Side-chain swaps in a minibinder against a bacterial pyrophosphokinase

The target is bacterial 2-amino-4-hydroxy-6-hydroxymethyldihydropteridine pyrophosphokinase.

Target sequence: MSAHRYLIALGSNMRVPRIGGPRAVLRAAIDHIAAKGIAVDEVARIVTSAPVGPSQRRYANSAALVTSDLRPEAMLREMQAIERAFGRRRRGQRWRARPLDIDLILWSGVDFVSDRLAIPHPAFRIRPFVLGPAAEIAPLWRDPSTGLTLRQLSTRLTAPRPLPRARNTNRVNSARGPLAQSVEQLTFNQ

Starting binder sequence: MTIRELHKRIAEIIHIIITGYDEPKRWKEFLEVYKEFYKKAKGKNKEQFEEKIEDAEEELEEMKKQ

The predicted pose of the binder on its target:
Amino acid sequence: MSAHRYLIALGSNMRVPRIGGPRAVLRAAIDHIAAKGIAVDEVARIVTSAPVGPSQRRYANSAALVTSDLRPEAMLREMQAIERAFGRRRRGQRWRARPLDIDLILWSGVDFVSDRLAIPHPAFRIRPFVLGPAAEIAPLWRDPSTGLTLRQLSTRLTAPRPLPRARNTNRVNSARGPLAQSVEQLTFNQ
Amino acid sequence: MTIRELHKRIAEIIHIIITGYDEPKRWKEFLEVYKEFYKKAKGKNKEQFEEKIEDAEEELEEMKKQ
Repeated sequence: MSAHRYLIALGSNMRVPRIGGPRAVLRAAIDHIAAKGIAVDEVARIVTSAPVGPSQRRYANSAALVTSDLRPEAMLREMQAIERAFGRRRRGQRWRARPLDIDLILWSGVDFVSDRLAIPHPAFRIRPFVLGPAAEIAPLWRDPSTGLTLRQLSTRLTAPRPLPRARNTNRVNSARGPLAQSVEQLTFNQ
Repeated sequence: MTIRELHKRIAEIIHIIITGYDEPKRWKEFLEVYKEFYKKAKGKNKEQFEEKIEDAEEELEEMKKQ
């Protein structure tokens, strides 16, 4: 009777022939998780981003709360099996692109850190496409590393602030929605 | 630093960045710690961050021109 809760993030920016575009890929991924006997408790609304750069690819992102007896490394193994089932795409001569990414973000057991897996996920706090969906379904879940809730992290990440410029005194980066616009802001500020 | 220490340090730097004004030196510190984490990482940790290190370095270089 050792139930574990996980917050996971899902992303896709590629079509999968038998399944469809990025949104359909995310929905199919949720079905595969459930088919493994992992309880899917909540699923965030799927959000899409505007195309960026010359690729013109749109990203679809979501998050889910799941419950399972699986400990972190076993959960990772199952998530990787799902990713492999959706295949990989060539990018030039390299096999790096995959149509589905599933990341373990938070765990009810607090943290798990090894060379192969880190929970909390080390980059989630600067990714609005993770924090937005996560805060939607688990706003009060507290990040054990910072002590902030997901709502607090999401709000602070998307708050307007000046860009770091030497002589430029632009004080406002314009009013922005909490999710899509903040990805650009974070990437620029990295 | 151990991978556990690096993991904690990443969270600390990001906390400072998101609660204050961004500065190039804090993003530079973040990149240094993140790269060290990446070097020690294997499997999933390593796969998902390679491209982001390169992207973050380009973003930091652009900020320095300001």

All structures and binding outcomes described here are computed predictions, not measurements.

1. The first mutant has valine in place of the binder's Met63, a helix 3 residue with no lasting target contact. It ranks about level with the start, which remains the running best. The binder shifts, but valine makes no steady contact either, which probably explains the indifference.

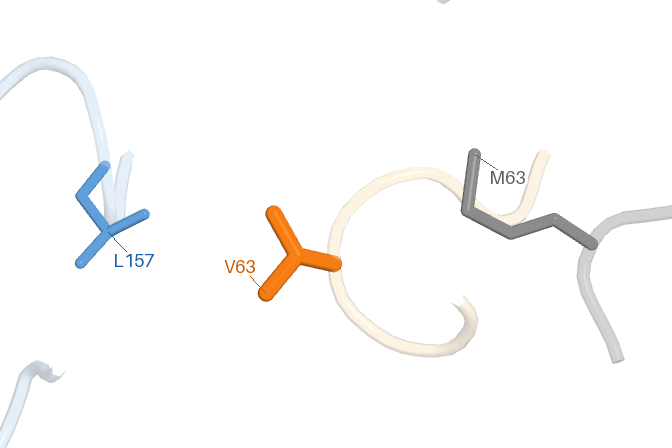
Valine (orange) in place of Met63 (gray), with target Leu157 (blue) and the old binder overlaid on the new pose. The close-ups each come from a single predicted structure, whose polar contacts are dashed; the text follows the consensus of the predictions, so the two can differ.

2. Lysine goes in place of Glu50, which forms a salt bridge from helix 3 to the target's Arg94. The swap is predicted to weaken binding and is dropped. Lysine finds no steady partner, and the binder moves. Reversing the charge likely turns attraction to the arginine into repulsion.

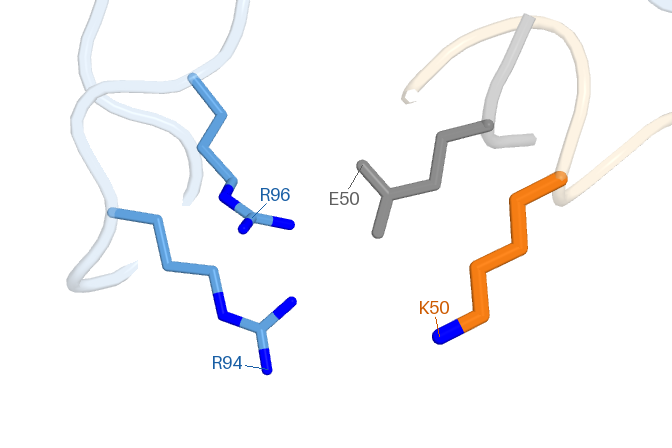
Lysine in place of Glu50, with target Arg94 and Arg96.

3. Next is leucine in place of Asn45 in helix 3. The asparagine hydrogen-bonds to the target backbone at Ser114, Asp115 and Ala118 and rests against Arg116 and Leu117. This mutant ranks higher and becomes the running best. Leucine keeps the packing without the hydrogen bonds, and in the shifted pose the binder's Glu47 gains a salt bridge to target Arg88. The benefit may come from this repositioning as much as from leucine itself.

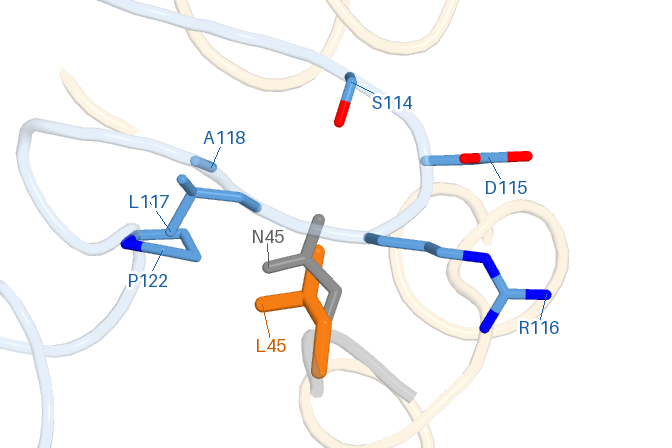
Leucine in place of Asn45, with target Ser114 through Ala118 and Pro122.

4. Helix 1 receives arginine in place of Ile17, which only grazes the target's Arg161. Binding is predicted to diminish, so isoleucine stays. The arginine makes no stable contact, and the binder's Phe49 loses its packing against target His121 and Ala123. A positive charge near Arg161 may be unwelcome, or the isoleucine may help hold the binder's shape.

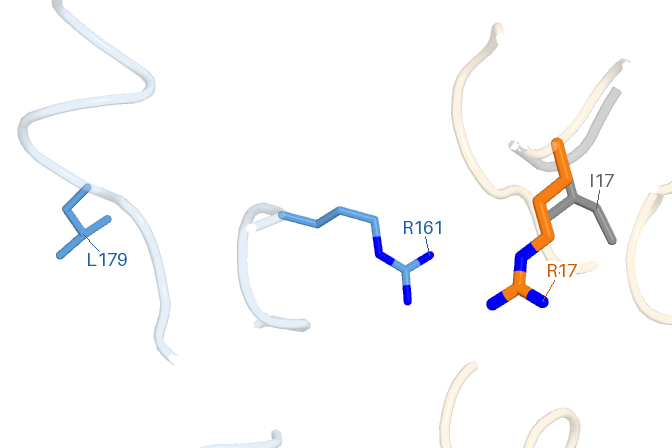
Arginine in place of Ile17, with target Arg161 and Leu179.

5. This mutant combines glutamine in place of Ala11 with isoleucine in place of Ala56. In helix 1, Ala11 brushes the target's Arg125, Ser145 and Thr146, while Ala56 in helix 3 has no regular partner. The pair ranks lower and is set aside. Glutamine hydrogen-bonds to Arg125 and isoleucine adds no contact, while the binder's Ile10 and Tyr34 lose their packing against target Pro122 and Ala123. Extra bulk may displace the binder, though neither swap can be blamed alone.

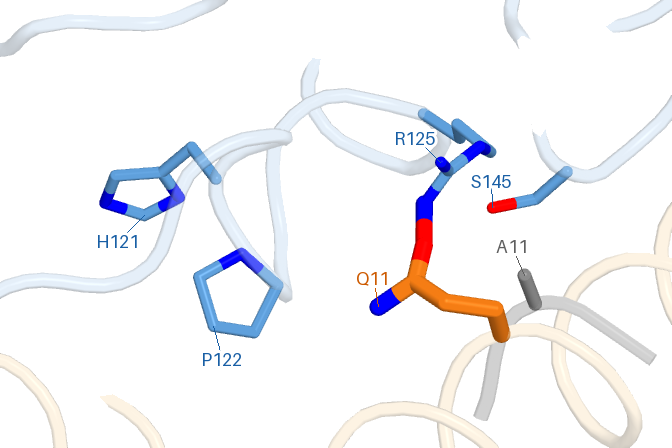
Glutamine in place of Ala11, with target His121, Pro122, Arg125 and Ser145.

6. Threonine now goes in place of Ile17, the residue skimming target Arg161. The mutant is predicted to bind more weakly than the running best and is not kept. Threonine reaches the target's Leu179, while the binder's Lys52 comes away from target Arg127. Since a neutral replacement also costs something, the loss of isoleucine's hydrophobic bulk seems a better explanation than charge alone.

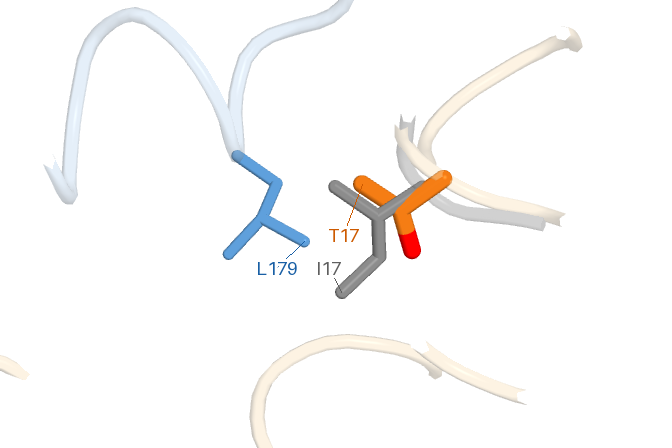
Threonine in place of Ile17, with target Leu179.

7. Two swaps come together: tryptophan in place of Asp22 and glutamine in place of Glu47. The loop residue Asp22 lightly touches target Arg161, and Glu47 in helix 3 forms salt bridges with target Arg88 and Arg98. Predicted binding is essentially unchanged, and neither swap is carried forward. Tryptophan only grazes Arg161, and glutamine gives up both bridges. Those bridges may be dispensable, unless the two swaps offset each other.

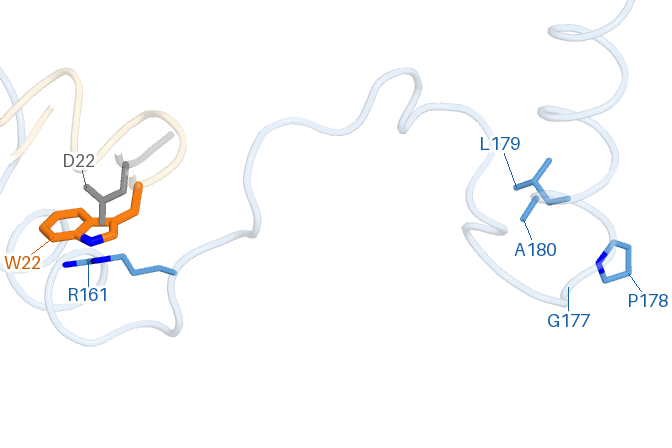
Tryptophan in place of Asp22, with target Arg161 and Gly177 through Ala180.

8. Helix 1 takes threonine in place of Ile3 and valine in place of Ile17. Ile3 lies against the target's Ser114 and Asp115, and Ile17 is just within reach of its Arg161. Together the swaps are predicted to destabilize the complex, so both isoleucines stay. Threonine contacts target Val113 instead, while valine still skims Arg161. Both swaps trim hydrophobic surface, a plausible cost, but their shares cannot be separated.

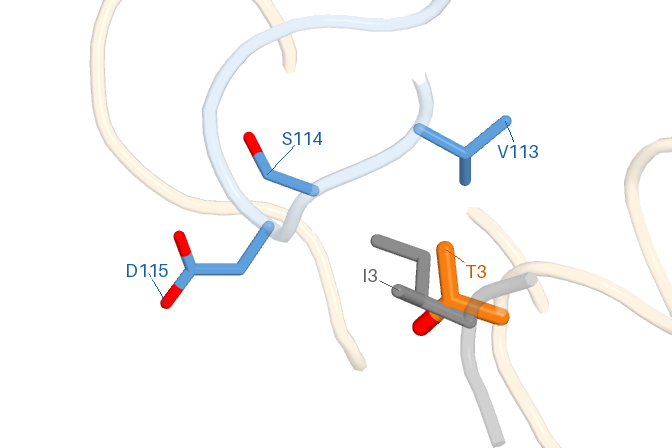
Threonine in place of Ile3, with target Val113, Ser114 and Asp115.

9. Methionine goes in place of His15, which leans from helix 1 on the target's Thr146 and Leu148. The ranking hardly moves, and the running best keeps histidine. Methionine covers the same two residues, suggesting that this packing does not require a ring.

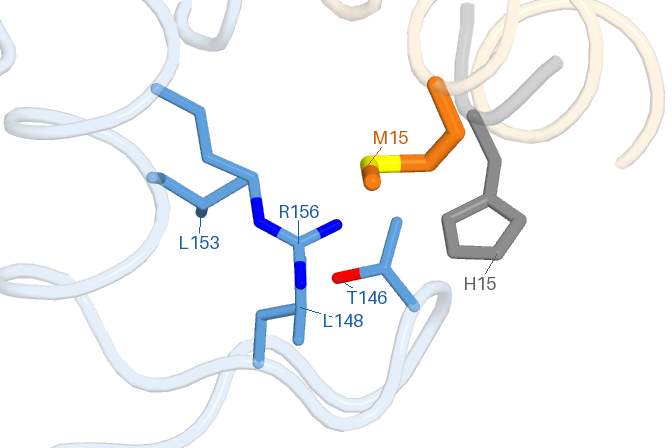
Methionine in place of His15, with target Thr146, Leu148, Leu153 and Arg156.

10. This mutant has lysine in place of Leu45, which sits against the target's Arg116 and Leu117. The swap is predicted to weaken binding greatly and is rejected. No reliable bound arrangement emerges, so the new contacts are unknown. A likely cause is the cost of confining a positive charge in a packed site beside Arg116.

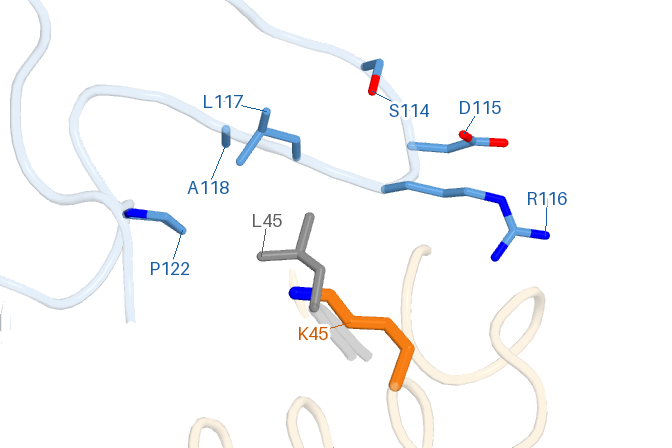
Lysine in place of Leu45, overlaid on the earlier pose, with target Ser114 through Ala118 and Pro122.

11. Serine goes in place of Thr19, a helix 1 residue in marginal contact with the target's Arg156. This swap is predicted to strengthen binding and joins the running best. Serine hydrogen-bonds to Arg156, and the binder's Ile18 now rests on the same arginine, although its Phe49 and Lys52 lose some packing. Removing threonine's methyl group may let the hydroxyl approach at a better angle.

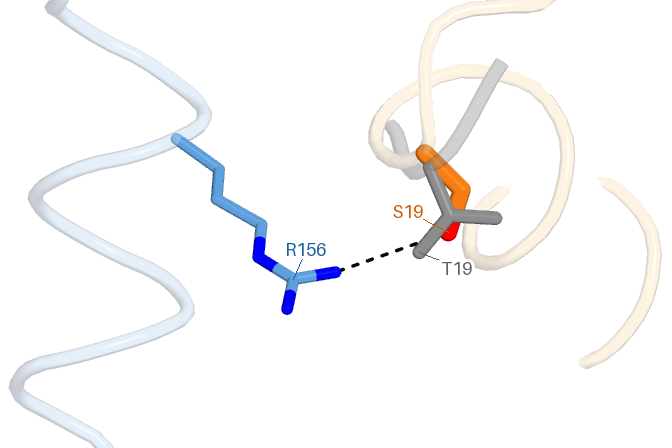
Serine in place of Thr19, with target Arg156.

12. Lysine in place of Leu45 is now paired with asparagine in place of Asp55, also in helix 3. Leu45 still contacts target Arg116 and Leu117, whereas Asp55 has no steady partner. The mutant ranks far lower and is discarded. The binder again cannot be placed with confidence. Lysine alone had the same effect in mutant 10, so it is the probable cause, and little can be learned about position 55.

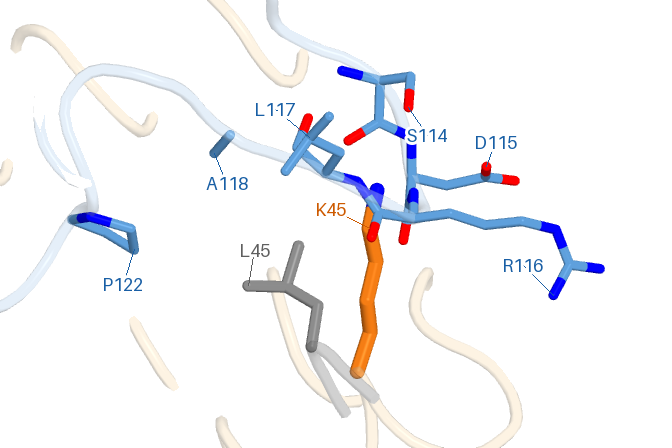
Lysine in place of Leu45 in the double mutant, overlaid on the earlier pose, with target Ser114 through Ala118 and Pro122.

13. Here asparagine stands in place of Asp22 and phenylalanine in place of Lys52. In the running best, Asp22 has a salt bridge to target Arg161 and a backbone hydrogen bond with target Arg176. Lys52, in helix 3, only brushes the target's Arg127, Thr187, Phe188 and Gln190. The mutant is predicted to bind more tightly, and both swaps are carried forward. Asparagine loses the loop's contacts, but phenylalanine settles against target His121, Ala123 and Arg127. The ring's broad nonpolar face is a plausible source of the gain, though no mutant tests it alone.

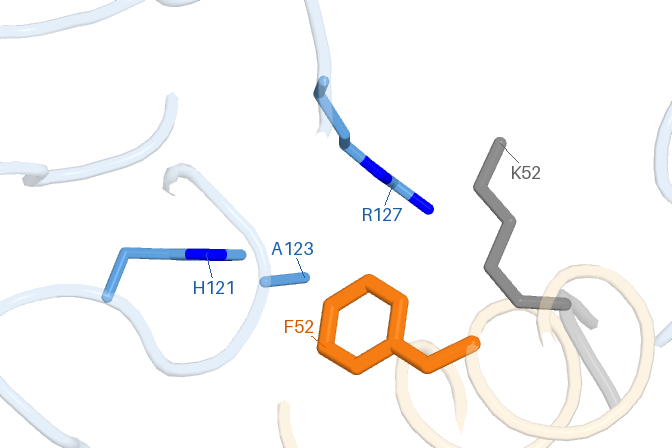
Phenylalanine in place of Lys52, with target His121, Ala123 and Arg127 and the old binder overlaid on the new pose.

14. Helix 2 receives leucine in place of Phe30, which presses on the target's Ile126. The swap is predicted to boost binding, giving a new running best. Leucine scarcely reaches Ile126, so the local contact does not explain the gain. The smaller side chain may let the binder resettle, since its Glu51 now forms a salt bridge with target Arg127.

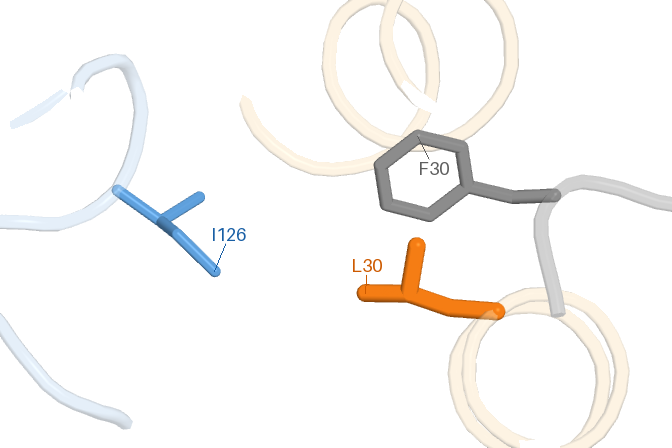
Leucine in place of Phe30, with target Ile126.

15. Asparagine returns in place of Leu45, which now lies along the target from Asp115 to Ala118. The mutant ranks about the same, and leucine is retained. Asparagine restores its hydrogen bonds to the target backbone, while the binder's Lys44 loses its links to target Asp101 and Ile102. These changes may cancel, and leucine's earlier advantage seems to depend on the rest of the interface.

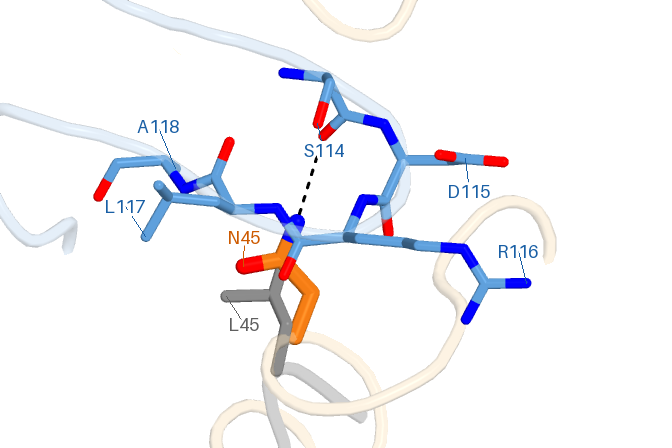
Asparagine in place of Leu45, with target Ser114 through Ala118.

The best design overall is mutant 14, which ranks far higher than the start and has a confidently predicted interface. It carries Ser19, Asn22, Leu30, Leu45 and Phe52.

Final binder sequence: MTIRELHKRIAEIIHIIISGYNEPKRWKELLEVYKEFYKKAKGKLKEQFEEFIEDAEEELEEMKKQ

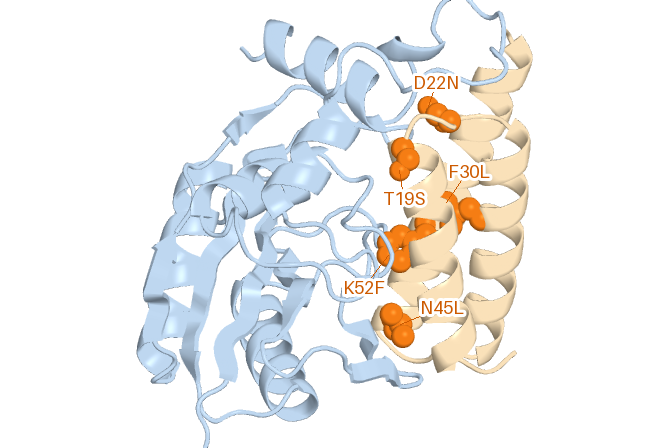
The final complex, with the target pale blue, the binder pale orange and side chains that differ from the start as orange spheres.

Against this target, the predictions favor an interface carried mainly by helices 1 and 3. Hydrophobic side chains at binder positions 3, 10, 14 and 49 cover the target between Val113 and Ile126, probably helped by an aromatic ring at 52. In helix 1, serine is preferred to threonine at 19, facing target Arg156, and either histidine or methionine suits 15. In helix 2, leucine is preferred to phenylalanine at 30. Position 45 calls for an uncharged residue, with leucine matching or exceeding asparagine.

Complementary charges surround this packing. The binder's Lys42 meets target Asp115, its Lys44 meets target Glu83, Asp101 and Asp103, and its Glu51 and Asp55 meet target Arg127, although most of these pairings are not tested directly. The predictions argue most strongly against lysine at binder position 45. They also disfavor reversing the charge at 50, replacing isoleucine at 17 with a polar or charged residue, and enlarging 11 and 56 together.